A nanobody against a DUF6869 domain-containing protein

The binder covers a mostly helical surface of a DUF6869 domain-containing protein from Gammaproteobacteria, where hydrophobic side chains lie among charged ones and short loops form the edges. All structures and binding effects described here are calculated, and none is measured.

Target sequence: MSDDSIDEWWKGISDKSLCEFIQKWFAEIDLDDEENTPRGSDVVMMNFLASDEFQWSFIIKVFELAYDARHLETMAAGPVEHLLAFHGDKYISEIETLSSANENFAWMMTGVWQHKMSDEVWARVQKIQGSCEQ

Starting nanobody sequence: QVQLQESGGGLVQAGDSLRLSCTTSGSLLRFLLVGWFRQAPGEEREFGASINTGGKAYYADSVKGRFTISRDNAKNTVYLQMNSLKAEDTAVYYCAAIPGRRRRSYGEFAYWGQGTQVTVSS

This is the structural model for those sequences.
């Protein structure tokens, strides 16, 4: 169903509507239906079109709402990798802080691959990943 | 091997319209997103528009309201209708695609065409 979603939902979405969007995205992940992922397409396009500040707030909200390991794995492989590839210098220190403070956040980070990250950012991610495996 | 082929570029006057086509070598349904980027001389490549398998379109602010993306699955083709063209729309336009989902949220435009030149004279 192509729906009436806002073309640029990242530019003014209320907290309530963001939570509803994320729950619909989780429902796609839970169903694991590769042919019906309209919310997944929206998230991919948010990564390219939204400000890095919105991308970060989206990551934090998803982390707060997640209730299944697949949600965190999907977030690691998508929004987190994208943020670090394009804005890693700005956000890597805060990611280190959150990973030190929250074991689930650190575990989520084990699902991050280098992709297009700078070698410097990637080395810091690997340090997080190594600490989690202890 | 996935191939993307652009066509429809050319020289037009400001205010004119132009339609670009991108034909894929296989089924268009295998892509999460297909879209268009553009690159003016000396500038970084810039997102323009994309369309998902269900027909939902996404646009950069700079082209919103003037450009329309569409798809024809039977022809394995994505179109970019460009109206009210301006000199600043002068660029090489690249078709690009995000492959079908090996990881649910991972999104990278991994396939690229060779580009087609659009030149808008003032």
């Amino acid at each position: 169903m192509s729906d009436d979603s806002i073309d640029e939902w990242w530019k003014g979405i209320s907290d309530k509507s963001l939570c509803e969007f994320i729950q619909k995205w989780f429902a796609e992940i839970d169903l694991d239906d590769e042919e019906n992922t309209p919310r997944g397409s929206d998230v991919v396009m948010m990564n390219f079109l939204a400000s890095d500040e919105f991308q970060w707030s989206f990551i934090i909200k998803v982390f707060e709402l997640a209730y299944d390991a697949r949600h965190l794995e999907t977030m690691a492989a998508g929004p987190v990798e994208h943020l670090l590839a394009f804005h890693g210098d700005k956000y890597i220190s805060e990611i280190e802080t959150l990973s030190s403070a929250n074991e689930n956040f650190a575990w989520m980070m084990t699902g991050v691959w280098q992709h297009k990250m700078s070698d410097e950012v990637w080395a810091r991610v690997q340090k997080i990943q190594g600490s989690c495996e202890q | 091997q996935v191939q993307l082929q652009e066509s429809g570029g050319g020289l037009v006057q400001a205010g004119d319209s132009l339609r670009l086509s991108c034909t894929t070598s296989g089924s268009l349904l295998r892509f999460l997103l297909v879209g268009w980027f553009r690159q003016a001389p000396g500038e970084e490549r810039e997102f323009g528009a994309s369309i998902n398998t269900g027909g939902k379109a996404y646009y950069a602010d700079s082209v919103k309201g003037r450009f329309t993306i569409s798809r024809d699955n039977a022809k394995n083709t994505v179109y970019l209708q460009m109206n009210s063209l301006k000199a600043e729309d002068t660029a090489v336009y690249y078709c690009a695609a995000i492959p079908g989902r090996r990881r649910r949220s991972y999104g990278e435009f991994a396939y690229w065409g060779q580009g087609t030149q659009v030149t808008v004279s003032s």

Residues are numbered sequentially along each chain, not by an antibody scheme. At the start, binder Leu33, Phe47, Tyr58 and Phe109 cover the target helix bearing Val44, Met45, Phe48 and Leu49. Every mutation is in the binder and is made on the baseline, the best design so far.

1. Problem: What does p.Gly100Leu/p.Ser105Pro do in CDR3? Solution: It is computed to be strongly unfavorable, and the baseline stays. Binder Gly100 has no stable contact, while Ser105 grazes target Trp25, Val44, Thr74, Gly78 and Pro79. The mutant cannot be placed reliably. Both mutations restrict the backbone, which may distort the loop.

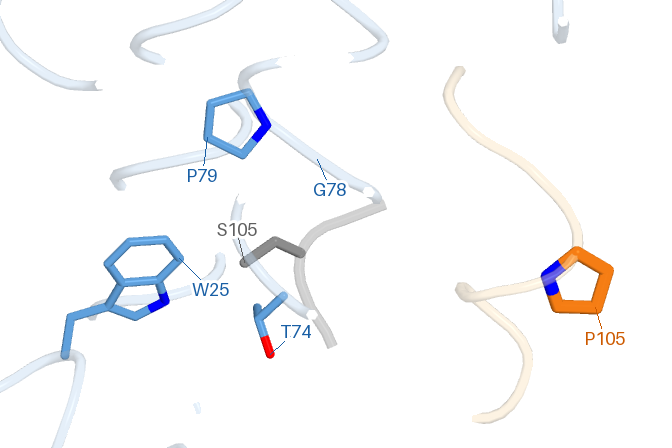
The p.Ser105Pro mutant is laid onto the baseline pose near target Trp25, Thr74, Gly78 and Pro79, with the old side chain gray, the new one orange and target residues blue. In every panel, a dashed line is a polar contact in that particular model; the text follows the consensus of the predictions, so the two can differ.

2. Problem: How does p.Leu32Lys/p.Arg104Ser/p.Tyr106Leu, spanning CDR1 and CDR3, fare? Solution: It comes out behind in the prediction and is dropped. In the baseline, binder Leu32 rests on target Val44, Arg104 brushes target Thr74, and Tyr106 lies against target Ala77 and His115, hydrogen bonding to the latter. Leucine cannot make that side-chain bond, but the new pose is too uncertain to assign blame.

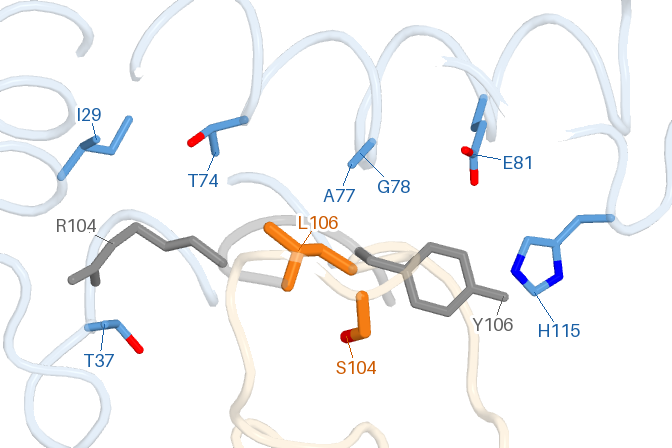
Mutations p.Tyr106Leu/p.Arg104Ser are shown with target Thr74, Ala77, Glu81 and His115.

3. Problem: What follows from p.Arg104Lys/p.Tyr106Arg/p.Gly107Ala in CDR3? Solution: It is expected to hurt badly and is not kept. No dependable pose emerges. Lysine preserves the charge at binder position 104, but arginine removes the ring beside target Ala77 and His115, and alanine adds a methyl where Gly107 skims target Val44 and Phe48. Their effects cannot be separated.

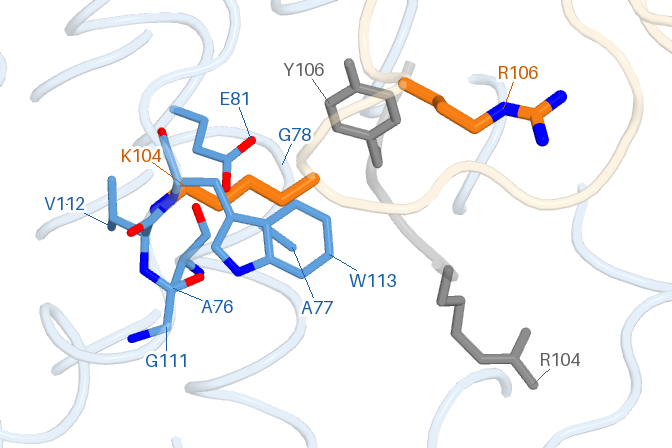
The p.Tyr106Arg/p.Arg104Lys mutant is overlaid on the baseline pose near target Ala77, Glu81 and Trp113.

4. Problem: What happens with p.Thr53Arg/p.Gly100Leu, in CDR2 and CDR3? Solution: The pair is computed to be favorable and becomes the baseline. Neither original residue holds a contact. Now binder Leu100 packs against target Glu34, and Arg53 lightly meets target Glu34 and Glu35. Added packing and a positive charge near this acidic loop plausibly contribute. Leu100 is evidently tolerable, which casts suspicion on the proline in design 1.

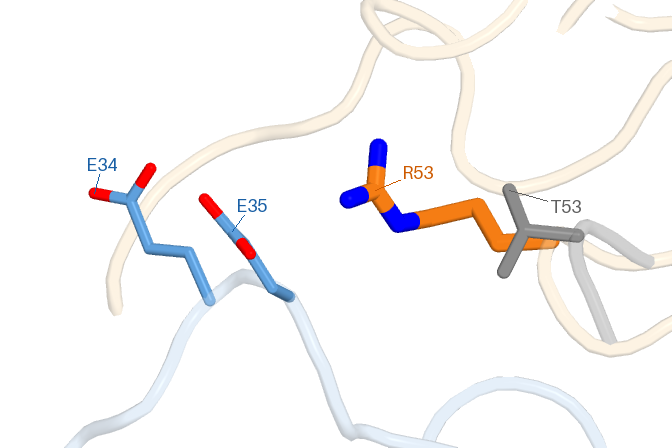
Mutation p.Thr53Arg is shown with target Glu34 and Glu35.

5. Problem: How does p.Tyr58His/p.Arg104Val, also in CDR2 and CDR3, compare? Solution: It is expected to hurt, so the baseline stands. Binder Tyr58 sits on target Ser41, Asp42 and Met45, hydrogen bonding to Asp42. Histidine instead bonds to the target's Asp7 backbone and touches Trp10, Met45 and Leu49. Binder Arg104, by now salt-bridged to target Glu81 and resting on Trp113, gives way to a valine that only grazes target Ala77. New contacts from binder Ser50 and Asn52 apparently do not compensate.

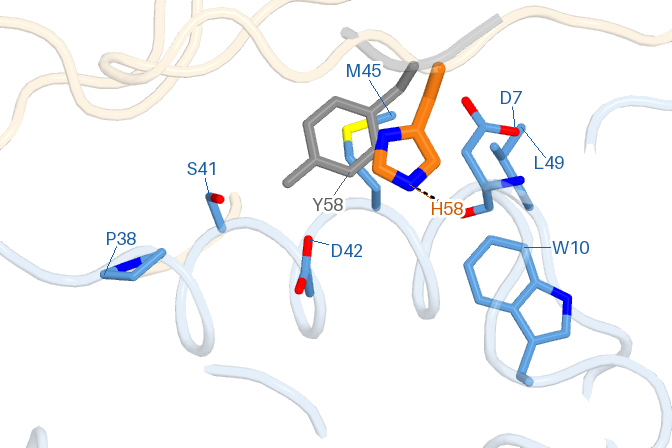
Mutation p.Tyr58His is shown with target Asp7, Trp10, Asp42 and Met45.

6. Problem: What is the effect of p.Asn52Pro/p.Arg102Met? Solution: The design comes out far behind in the prediction and is discarded. Binder Asn52, in CDR2, lies against target Ser41, while Arg102, in CDR3, has no lasting partner. The mutant's placement is uncertain. Proline may bend CDR2, and methionine removes a positive charge from a binder facing an acidic target.

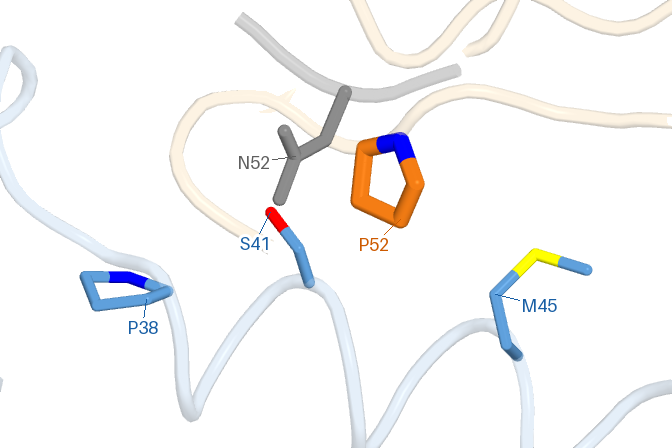
Mutation p.Asn52Pro is shown with target Pro38, Ser41 and Met45.

7. Problem: Where does p.Tyr59Arg/p.Leu100Pro land? Solution: It is computed to be unfavorable and goes no further. In the binder's CDR2, Tyr59 scarcely reaches target Glu8, whereas arginine forms salt bridges with target Asp3 and Asp7. In CDR3, proline gives up the packing of Leu100 on target Glu34. That loss, or a stiffer loop, may outweigh the new charge pairs.

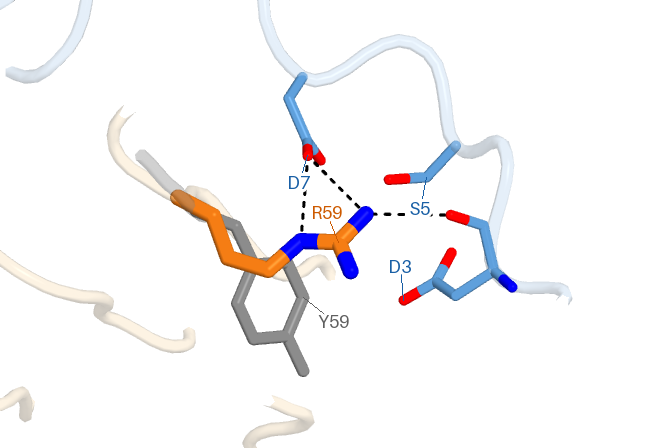
Mutation p.Tyr59Arg is shown with target Asp3, Ser5 and Asp7.

8. Problem: What does p.Asn52Asp/p.Phe109Val change? Solution: The prediction is about level, and the baseline is retained. Binder Asp52 still touches target Ser41 and adds a hydrogen bond to it. In CDR3, the smaller Val109 loses the contact of Phe109 with target Phe48, which binder framework Phe37 now touches. Binder Ser105 and Glu108 gain hydrogen bonds to target Glu81 and His82, respectively. Gains and losses may cancel.

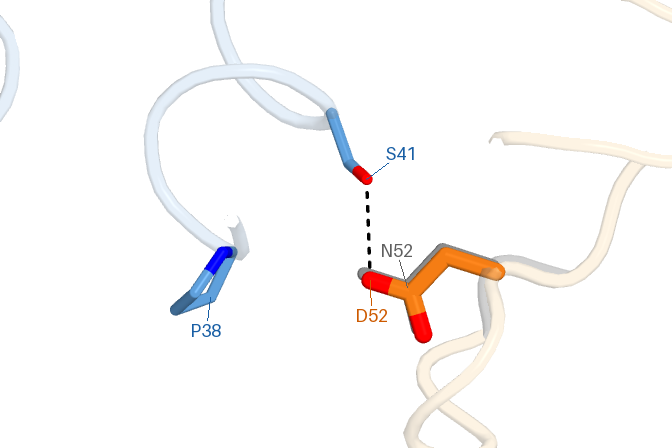
Mutation p.Asn52Asp is shown with target Pro38 and Ser41.

9. Problem: How does p.Leu33Ala/p.Arg53Asn/p.Tyr58Phe, across CDR1 and CDR2, perform? Solution: It is expected to hurt greatly and is set aside, with no trustworthy pose. Alanine shortens the binder side chain covering target Val44 and Met45, asparagine removes the charge near target Glu34 and Glu35, and phenylalanine lacks a hydroxyl to offer target Asp42. Any of these could matter.

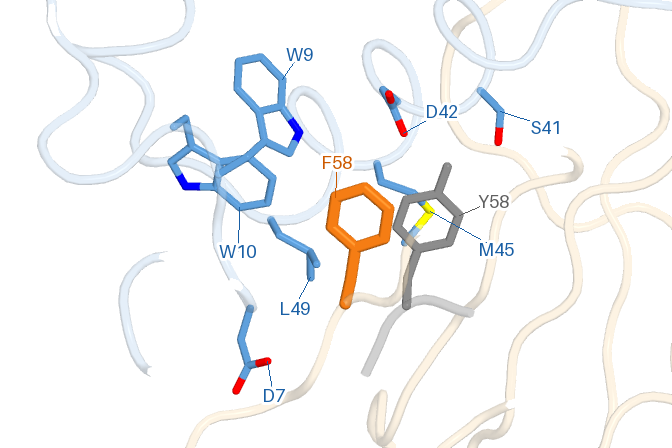
Mutation p.Tyr58Phe is shown with target Ser41, Asp42 and Met45.

10. Problem: What comes of p.Arg53Thr/p.Gly54Asp in CDR2? Solution: The pair is computed to be highly unfavorable and is rejected. The binder loses the arginine near target Glu34 and Glu35 and gains an acid at position 54, where glycine makes no regular contact. Repulsion from the acidic loop is plausible, though no firm pose confirms it.

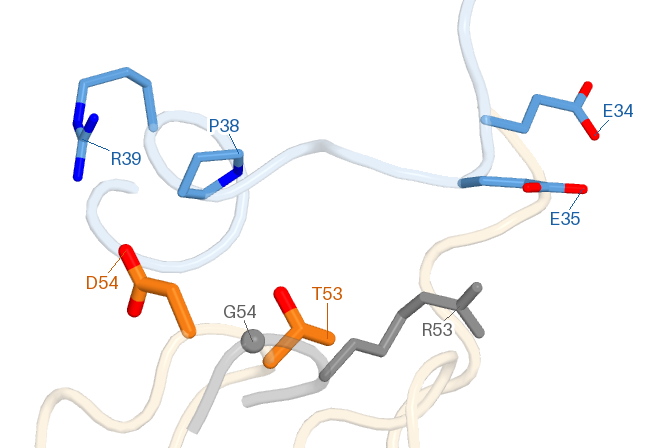
Mutations p.Arg53Thr/p.Gly54Asp are shown with target Glu34, Glu35, Pro38 and Arg39.

11. Problem: How does p.Leu32Lys/p.Leu100Phe do? Solution: It comes out well behind in the prediction, leaving the baseline unchanged. Binder Leu32 rests on target Ser41 in this baseline, and Leu100 on target Glu34. One becomes charged and the other bulkier. The mutant has no reliable placement, so contacts do not explain the result.

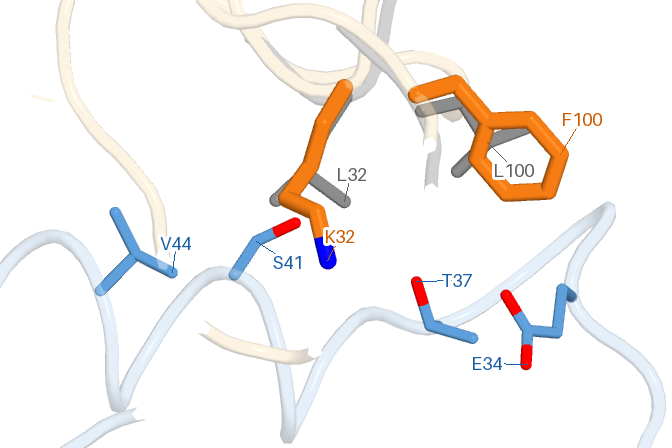
Mutations p.Leu100Phe/p.Leu32Lys are shown with target Glu34, Thr37, Ser41 and Val44.

12. Problem: What about p.Leu32His/p.Tyr59Asn, in CDR1 and CDR2? Solution: It is expected to hurt considerably and is not carried forward. Histidine replaces the binder leucine on target Ser41, and asparagine replaces a ring that only brushes target Glu8. The pose is unresolved, and these modest contacts hardly account for so large a drop.

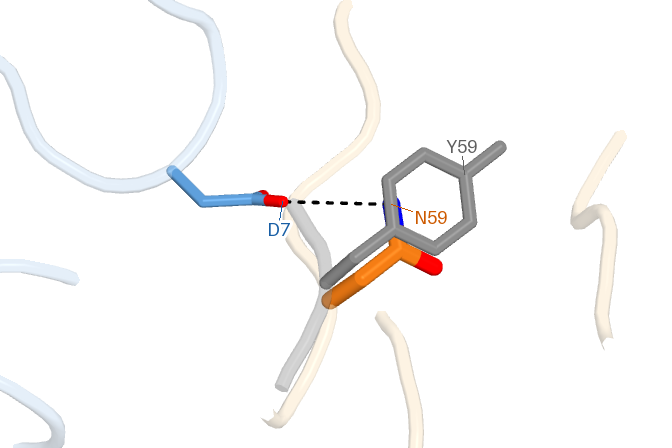
Mutation p.Tyr59Asn is shown with target Asp7.

13. Problem: What results from p.Tyr59Asp/p.Tyr106Arg/p.Phe109Leu? Solution: The set is computed to be very unfavorable, and the baseline holds. Binder Tyr106 currently packs on target Gly78 and shares a backbone hydrogen bond with target Ala77, while Phe109 meets target Phe48. Removing both rings and placing an acid near target Glu8 could each contribute, but the mutant's pose is unreliable.

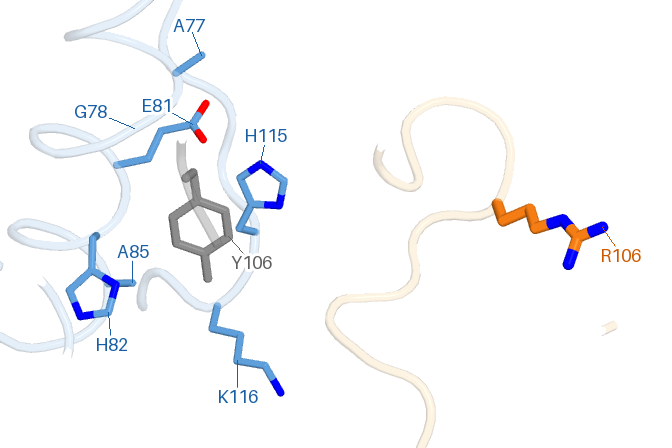
The p.Tyr106Arg mutant is superimposed on the baseline pose near target Ala77, Gly78, Glu81 and His115.

14. Problem: How does p.Arg53Thr/p.Tyr58Ile/p.Ser105Asp compare? Solution: It comes out far behind in the prediction and is abandoned. Isoleucine cannot reproduce the side-chain hydrogen bonding of binder Tyr58 with target Asp42. The charge near target Glu34 and Glu35 also goes, and an acid appears where binder Ser105 skims target Ala77. Without a credible pose, these remain candidate explanations.

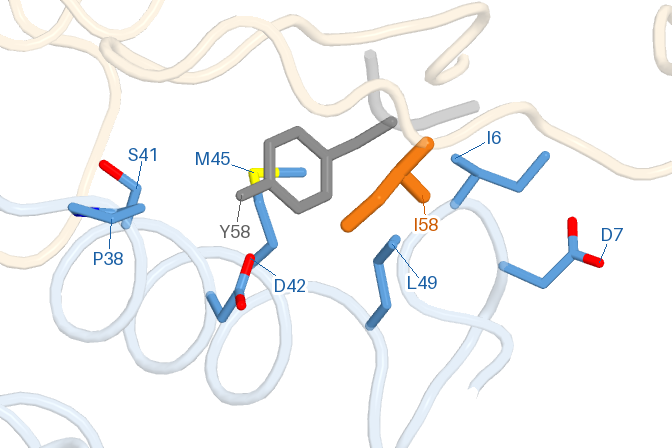
Mutation p.Tyr58Ile is shown with target Ser41, Asp42, Met45 and Leu49.

15. Problem: What does p.Leu33Arg/p.Lys56Tyr/p.Phe109Tyr do across the three CDRs? Solution: It is expected to hurt severely and is not adopted. The model finds no convincing pose. Arginine brings charge to the binder position covering hydrophobic target Val44 and Met45, probably a poor match. Replacing binder Lys56 removes a salt bridge to target Asp42, though also a like charge near target Arg39, and Tyr109 adds a hydroxyl to the ring facing target Phe48.

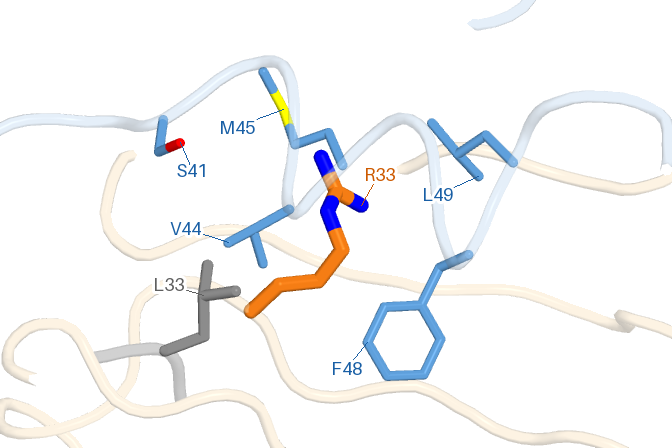
Mutation p.Leu33Arg is shown with target Val44, Met45, Phe48 and Leu49.

16. Problem: How does p.Arg30Asn/p.Leu32Lys/p.Gly107Phe, in CDR1 and CDR3, fare? Solution: It is computed to be strongly favorable and becomes the baseline. Where binder Gly107 only skims the surface, phenylalanine packs against target Trp25, Val44, Thr74, Gly78 and Pro79. Binder Lys32 trades target Ser41 for a hydrogen bond to Thr37 and packing on Gly40, while position 30 stays out of contact. Binder Phe37 and Glu108 gain packing, and Asn52 and Tyr106 lose some. Since Lys32 also appears in designs 2 and 11, the ring filling a largely nonpolar space is the likelier cause, although it is not tested alone.

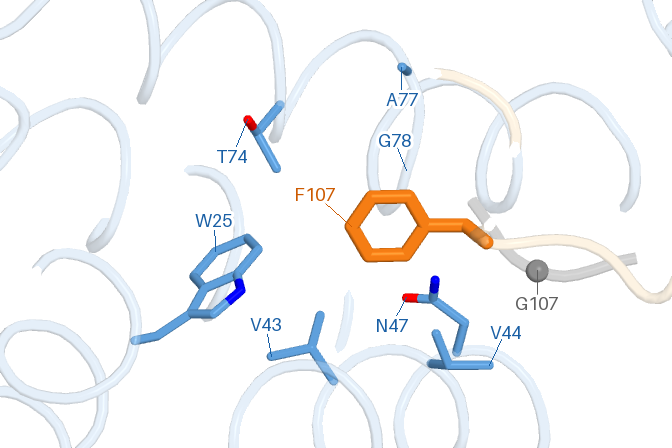
Mutation p.Gly107Phe is shown with target Trp25, Val44, Thr74 and Gly78.

17. Problem: What follows from p.Ile98Thr/p.Arg101Lys in CDR3? Solution: It comes out ahead in the prediction and is kept. Binder Thr98 loses isoleucine's faint touch on target Val44, and Lys101 merely brushes target Glu34, with which Arg101 packs and forms a salt bridge. These losses do not explain the gain, but the pose shifts. Binder Leu100 settles on target Glu34, and Arg102 packs on target Ala77 and bonds to its backbone. Binder Lys32 leaves target Thr37 and Gly40, and Phe107 leaves target Val44.

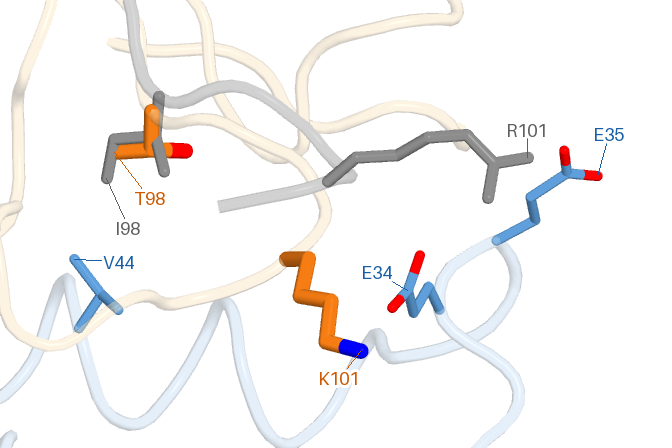
Mutations p.Arg101Lys/p.Ile98Thr are shown with target Glu34, Glu35 and Val44.

Design 17 is the best overall, far ahead of the start in the prediction and with a confidently modelled interface. It carries p.Arg30Asn/p.Leu32Lys/p.Thr53Arg/p.Ile98Thr/p.Gly100Leu/p.Arg101Lys/p.Gly107Phe.

Final nanobody sequence: QVQLQESGGGLVQAGDSLRLSCTTSGSLLNFKLVGWFRQAPGEEREFGASINRGGKAYYADSVKGRFTISRDNAKNTVYLQMNSLKAEDTAVYYCAATPLKRRRSYFEFAYWGQGTQVTVSS

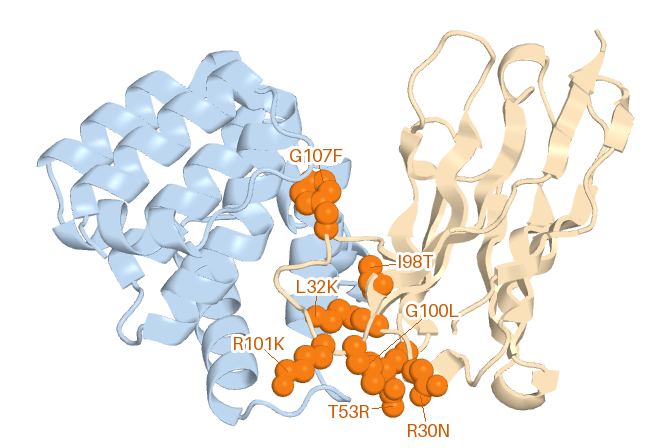
The final complex is shown with the target pale blue, the binder pale orange and side chains that differ from the start as orange spheres.

The predictions favor hydrophobic cover for the target helix bearing Val44, Met45, Phe48 and Leu49, supplied by binder Leu33, Phe37, Phe47 and Phe109, with Tyr58 adding a hydrogen bond to target Asp42. They also favor a large aromatic at binder position 107. Its exact seat is less certain, since in the final pose it lies against target Glu81, His82, Ala85, Phe86, His115 and Lys116.

Around this core, the models favor positive binder side chains near target acids: Arg53 by Glu35, Lys56 with Asp7 and Asp42, Lys64 with Glu8, and Arg102 with Glu81. Binder Leu100 packs on target Glu34, Arg104 rests on target Trp113, and Glu108 hydrogen bonds to target Asn47 and His82.

The predictions argue against proline at binder positions 52, 100 and 105, against shrinking or charging Leu33, against replacing Tyr58 or Tyr106, and against making CDR2 more negative around positions 53 and 54. Each of these is tested only alongside other mutations, so the warnings apply most firmly to the combinations tried.